# Side-chain changes in a minibinder against a LexA repressor DNA-binding domain-containing protein

The site on this target, a LexA repressor DNA-binding domain-containing protein from a Bacillota bacterium, mixes hydrophobic side chains with polar and charged ones and includes an exposed stretch of backbone. A binder must cover the nonpolar surface while replacing the hydrogen bonds that polar groups would otherwise make with water. All structures, and all judgments of whether a change strengthens, weakens or preserves binding, come from computation rather than measurement.

Target sequence: MITQIQVKILKTIKTYIEKKGYSPSLDELKKEIPLKSKEDLNGQMKSLEKLGCIKKQQSLARSIIITDQGKSLLKLLSN

Starting binder, 74 residues: MNSRVKELIKGVLETSDNEEFLRATIIFLAAWENSGLSDDEGIREFIKIFSGKYGPEVEEAAKILDEREKRAKQ

This is the structural model for those sequences.
């Protein structure tokens, strides 16, 4: 199932890119997302990637993009 | 004025633990939004595409949709 944490992650990334013009770092995301650790955040990010909602390059900072699928999912679940 | 195809898709996303089906459903959502198809056409295409391989999951999502619509009319 798709969780509210995953929706919040997508929304946070989308809002950040809209405002800044580039991807947030994982540290910046962790500050906005109510997860216990960066490992938990990374696990959620891997799940979103497997679902086709985001893409990122391993070991490349600020490489997160939201796919068209991720934008559609966010729009559906954010009302 | 909720889209019935969107409510069907929400039901899948809220209940399925099948990652492959979840991914395929999200692809369908994005494709349907760009297609110009109506809600009725969208529901028929969703069922046509997914009922063979994901029949039980599709039926559960349809059942949840029907139950929600019945409560909304009460």

The binder engages the site through helix 1, helix 2 and the loop between them. Each round changes the template, meaning the best design so far, and is compared with it. Changed residues always belong to the binder.

## Round 1: I9W

Relative to the template, I9W is predicted to make the interaction with the target much weaker. Binder I9, in helix 1, only grazes target L76, and the tryptophan variant has no reliable bound structure. The large indole ring may not fit this space. The starting design remains the template.

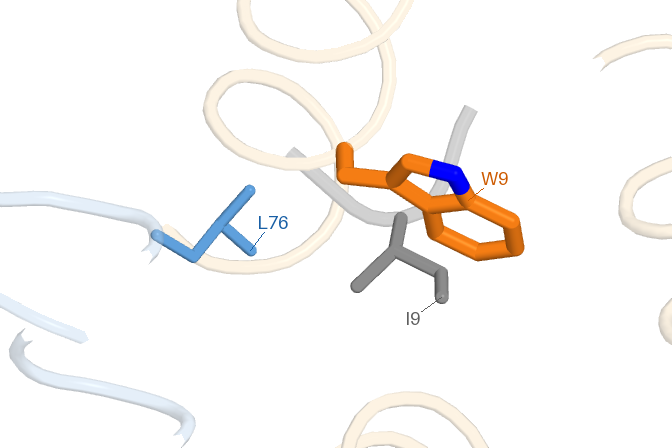
I9W near target L76, with the old side chain in gray, the new one in orange and target residues in blue. In every panel, a dashed line is a polar contact in that particular model; the text follows the consensus of the predictions, so the two can differ.

## Round 2: S16R + L22E

The predicted binding outcome for S16R + L22E is a loss. Binder loop residue S16 shares a backbone hydrogen bond with target M1, and L22 in helix 2 rests against the same methionine. The variant cannot be placed with confidence. Charge may suit this nonpolar contact poorly, though the two changes are not separated.

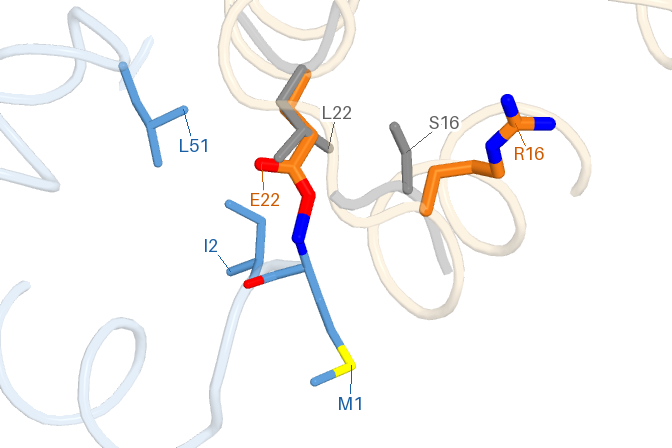
L22E and S16R with target M1, I2 and L51.

## Round 3: I9F + E14I + L29Y

Under I9F + E14I + L29Y, predicted affinity drops sharply. Binder I9 and E14 lightly touch target L76 and M1, respectively, while L29 in helix 2 lies against target S72 and L76. No dependable complex emerges. Two new aromatic rings could crowd target L76, but no single change can be blamed.

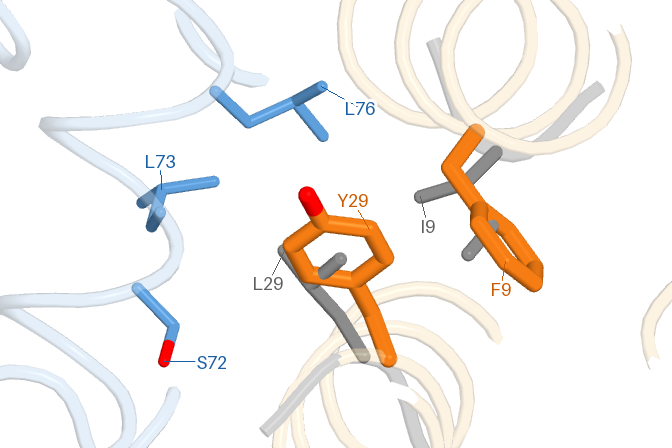
L29Y and I9F with target S72, L73 and L76.

## Round 4: I9L + K10R + L22F + E33S

The I9L + K10R + L22F + E33S change greatly hurts modelled binding and leaves the bound arrangement uncertain. It reshapes two helix 1 side chains at target L76 and enlarges the one at target M1. Serine is also probably too short to keep binder E33's hydrogen bond to target S72, and cannot form its salt bridge with target K75.

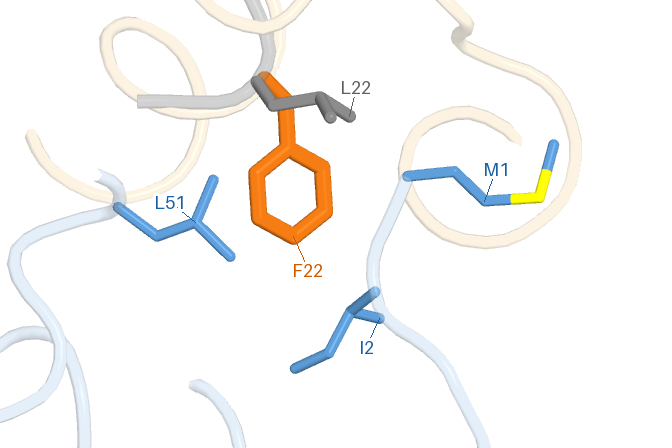
L22F with target M1, I2 and L51.

## Round 5: L13P + L22A + A30F

Checked in silico, L13P + L22A + A30F looks like a major downgrade, without a trustworthy binding mode. Binder L13 contacts target I2 through both packing and a backbone hydrogen bond. Proline lacks an amide hydrogen and may distort the end of helix 1. Alanine offers target M1 less surface, and phenylalanine adds bulk where binder A30 meets target Q69.

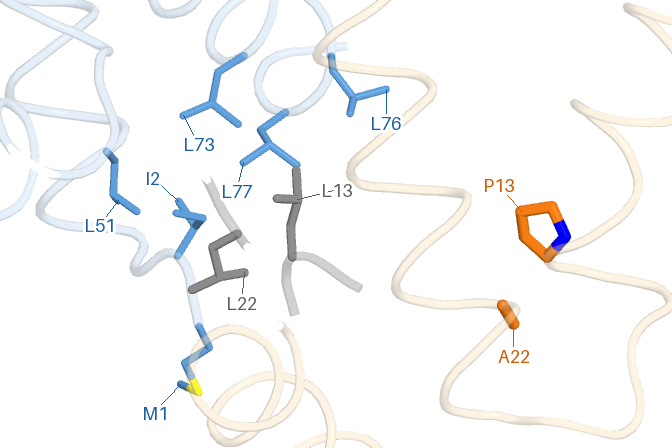
L13P and L22A, overlaid on the template's pose, with target M1, I2, L51, L73, L76 and L77.

## Round 6: K10Q + R23V + I26V

With K10Q + R23V + I26V, the binder is expected to bind far less strongly. Binder K10 leans on target L76. In helix 2, R23 hydrogen-bonds to the backbone of target K50 and touches target L51, while I26 covers target Q69 and L73. All three replacements are shorter, and lost reach may explain why no clear complex is obtained.

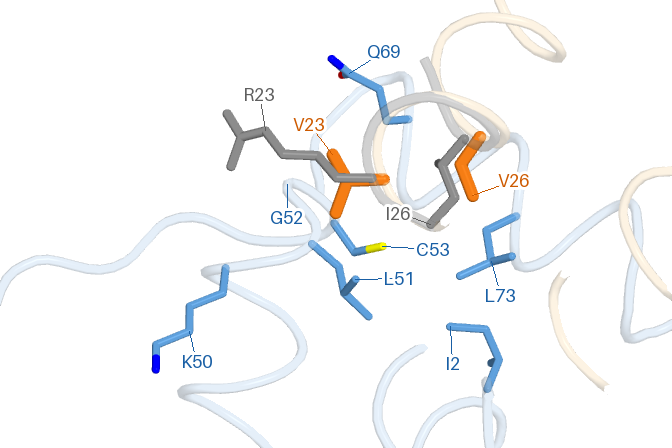
I26V and R23V, overlaid on the template's pose, with target I2, K50, L51, G52, C53, Q69 and L73.

## Round 7: E14W + L22Q

Against the template, E14W + L22Q weakens the computed interaction. Both original residues meet target M1, E14 marginally and L22 more fully, and the new contacts cannot be established. Polar glutamine may be a poor partner for methionine, or tryptophan may be too large.

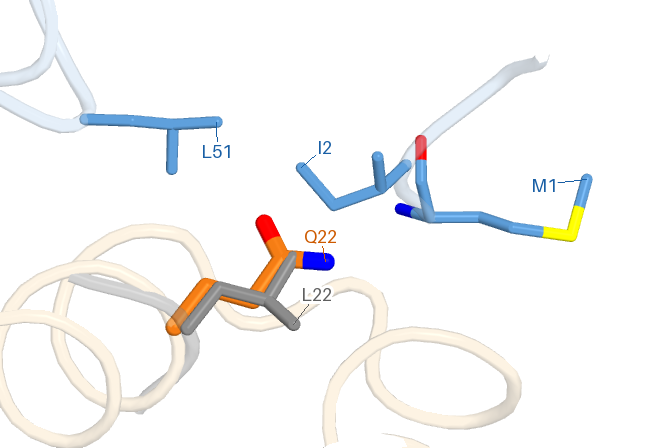
L22Q with target M1, I2 and L51.

## Round 8: E14L

The predicted binding outcome for E14L is a gain. Where glutamate only brushes target M1, leucine packs against target L77. Binder K10 also gains contact with target L77, and binder L13 with target L73. Leucine appears to extend the hydrophobic face of helix 1. Isoleucine and tryptophan here came with other changes, so their own effects are unknown. E14L enters the template.

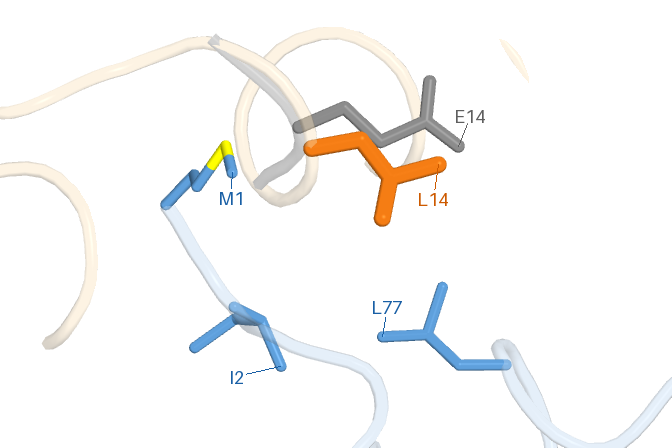
E14L with target M1, I2 and L77.

## Round 9: M1P + A30D

Under M1P + A30D, predicted affinity goes up. The binder's first residue makes no lasting target contact in either form. Binder D30 keeps alanine's contact with target Q69, adds one with target D68 and hydrogen-bonds to target S72. That bond may outweigh the repulsion between the two aspartates, although A30D is not tested alone. Both changes are carried forward.

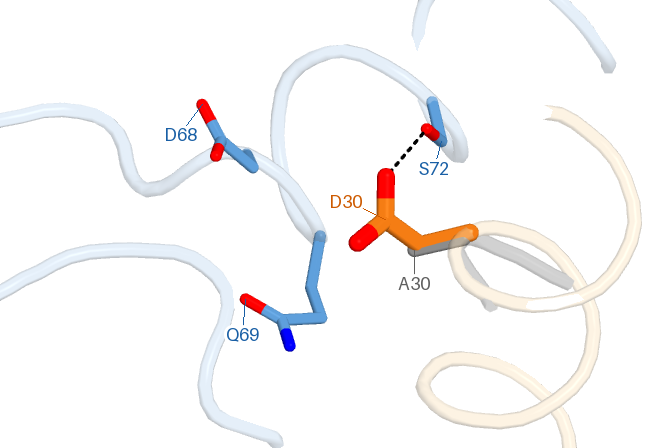
A30D with target D68, Q69 and S72.

## Round 10: K10W + L22V + R23M + I26A

The K10W + L22V + R23M + I26A change severely hurts predicted binding, and no reliable complex results. Tryptophan adds bulk where binder K10 lies across target L76 and L77. The other changes shorten helix 2 side chains: L22 at target M1, R23 at target L51, and I26 at target C53, Q69 and L73. Crowding and lost packing could both contribute.

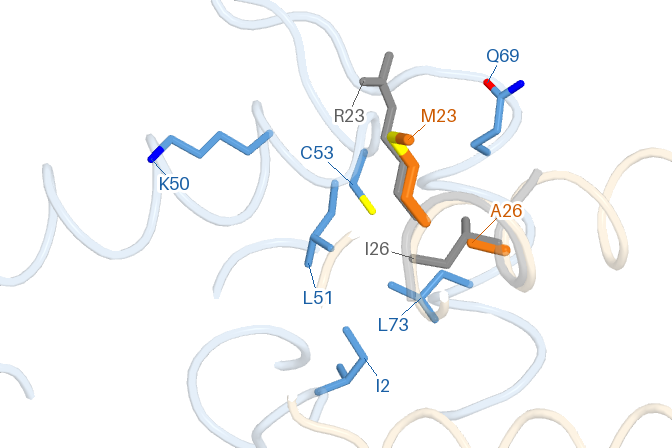
I26A and R23M, overlaid on the template's pose, with target I2, K50, L51, C53, Q69 and L73.

## Round 11: I27E

Evaluated computationally, I27E looks like a wash. Isoleucine and glutamate alike only skim target Q69, so this helix 2 position seems peripheral enough to accept a charge. The template is unchanged.

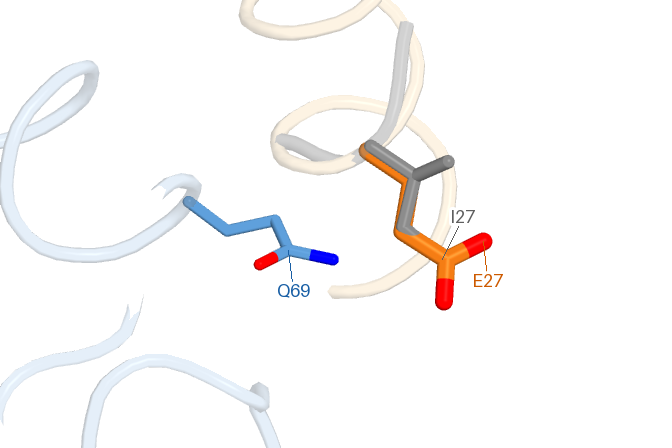
I27E beside target Q69.

## Round 12: L13F + D17E

If the template receives L13F + D17E, it is predicted to bind much less strongly. Binder L13 sits against target I2, and loop residue D17 grazes target M1. The variant's placement is uncertain. As with proline in round 5, replacing L13 may disturb its fit and backbone hydrogen bond with target I2, although neither round isolates this.

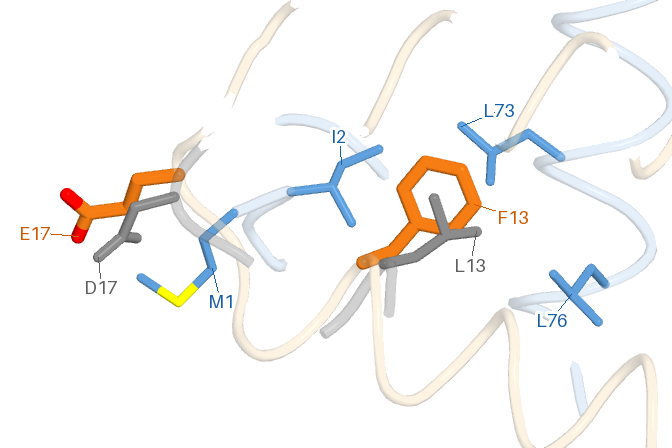
L13F and D17E with target M1, I2, L73 and L76.

## Round 13: N34K

Relative to the template, N34K leaves the modelled interaction about as strong. Asparagine at this helix 2 position has no persistent contact, whereas lysine reaches target D68 and forms a salt bridge. An exposed ion pair may barely repay the cost of displacing water. The change is not adopted in this round.

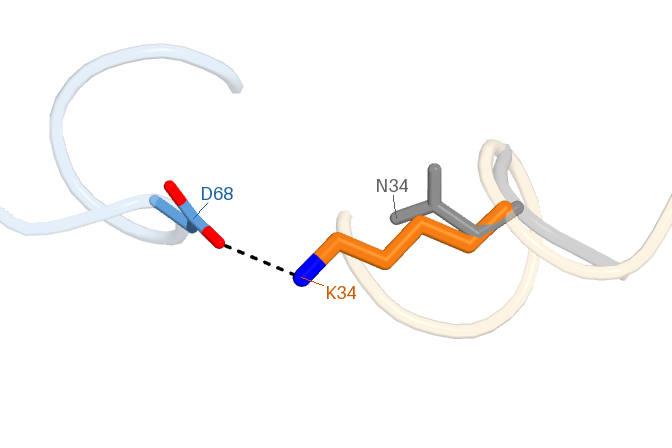
N34K beside target D68.

## Round 14: I27E + D39P + F50M

For I27E + D39P + F50M, the computed outcome is a gain in binding. Binder E27 again only skims target Q69, and positions 39 and 50, in helix 3, stay clear of the target. The contacts do not explain the result. Since I27E alone is neutral, an effect of the helix 3 changes on the binder's fold is plausible. All three join the template.

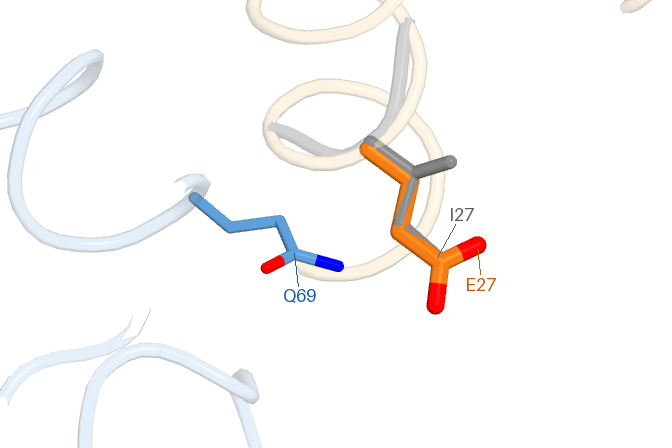
I27E beside target Q69.

## Round 15: E19K

Under E19K, predicted affinity holds steady. Binder E19, in helix 2, lies against target K50, while lysine gives up that contact and lightly touches target L51. Tolerance of the charge reversal suggests little electrostatic contribution here. The template keeps E19.

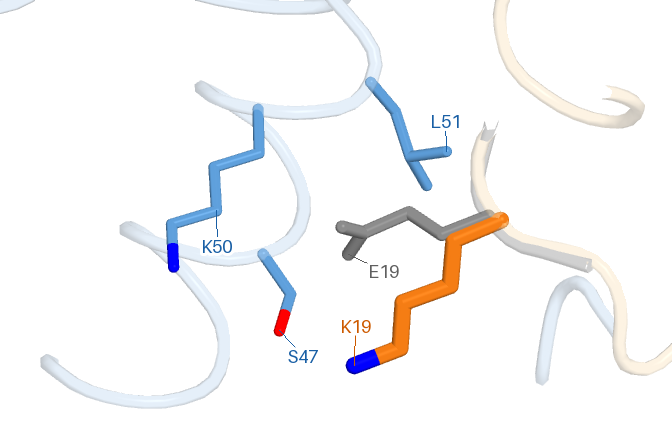
E19K with target S47, K50 and L51.

## Round 16: K10Y + L14V + E19G + E33G

The K10Y + L14V + E19G + E33G change is expected to hurt binding badly. Binder K10 and L14 both contact target L77, E19 meets target K50, and E33 hydrogen-bonds to target S72. No convincing complex is found. Altered packing at target L77, the lost side-chain hydrogen bond and two helix-destabilizing glycines are all possible causes.

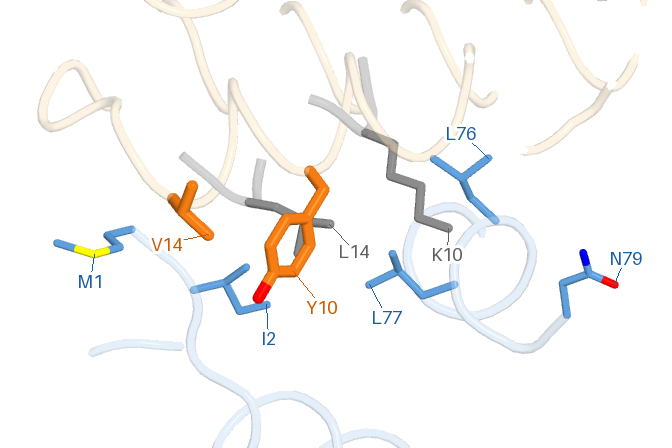
K10Y and L14V with target M1, I2, L76, L77 and N79.

## Round 17: V12A + N34K + I43F + K63E

Checked in silico, V12A + N34K + I43F + K63E looks like an upgrade. Binder K34 again forms a salt bridge with target D68, while binder L13 loses contact with target L73. Positions 12, 43 and 63, in helices 1, 3 and 4, make no sustained target contact. N34K alone was neutral on an earlier template, so the bridge does not clearly explain the gain, and internal packing may contribute. All four changes are kept.

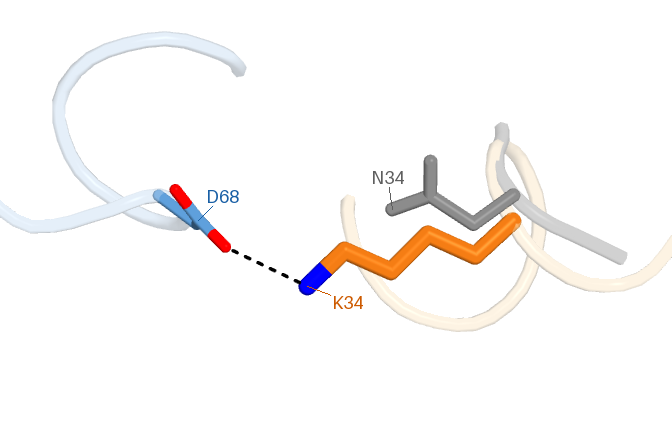
N34K beside target D68.

## What the predictions favor at this site

The best design is that of round 17. It carries M1P + V12A + E14L + I27E + A30D + N34K + D39P + I43F + F50M + K63E, has a confidently modelled interface and is predicted to bind far better than the starting design.

Final sequence: PNSRVKELIKGALLTSDNEEFLRATIEFLDAWEKSGLSPDEGFREFIKIMSGKYGPEVEEAAEILDEREKRAKQ

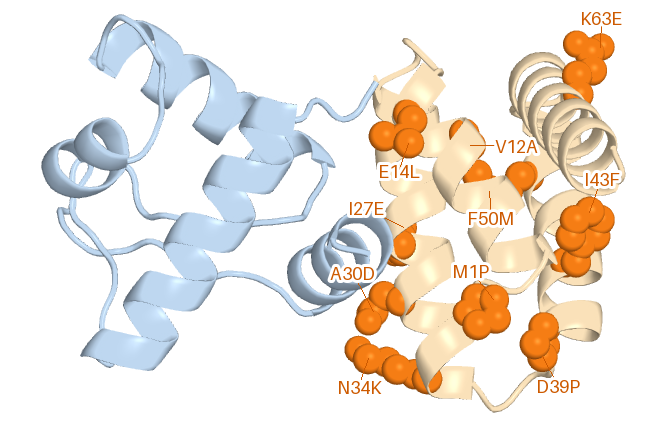
The final complex, with the target in pale blue, the binder in pale orange and side chains that differ from the start as orange spheres.

The predictions favor medium-sized aliphatic side chains on the target's hydrophobic surface: binder I9 and L29 at target L76, L14 at target L77, L13 at target I2, L22 at target M1, and I26 at target C53 and L73. Binder K6 and K10 add packing along target L76, with K10 also reaching L77. Only the benefit of L14 is shown by a single change.

Polar groups complete the interface. Binder L13 and S16 pair with the backbone of target I2 and M1, and the long side chain of R23 reaches the backbone of target K50. Binder D30 and E33 hydrogen-bond to target S72, while K34 offers a positive charge to target D68. Binder positions 19 and 27 tolerate the charged replacements tried.

The predictions disfavor tryptophan at binder position 9. Less certainly, because these changes come in groups, they disfavor aromatic rings at positions 9, 10, 13 and 29, proline or glycine in the contacting helices, shorter side chains at 23, 26 and 33, and replacement of L22.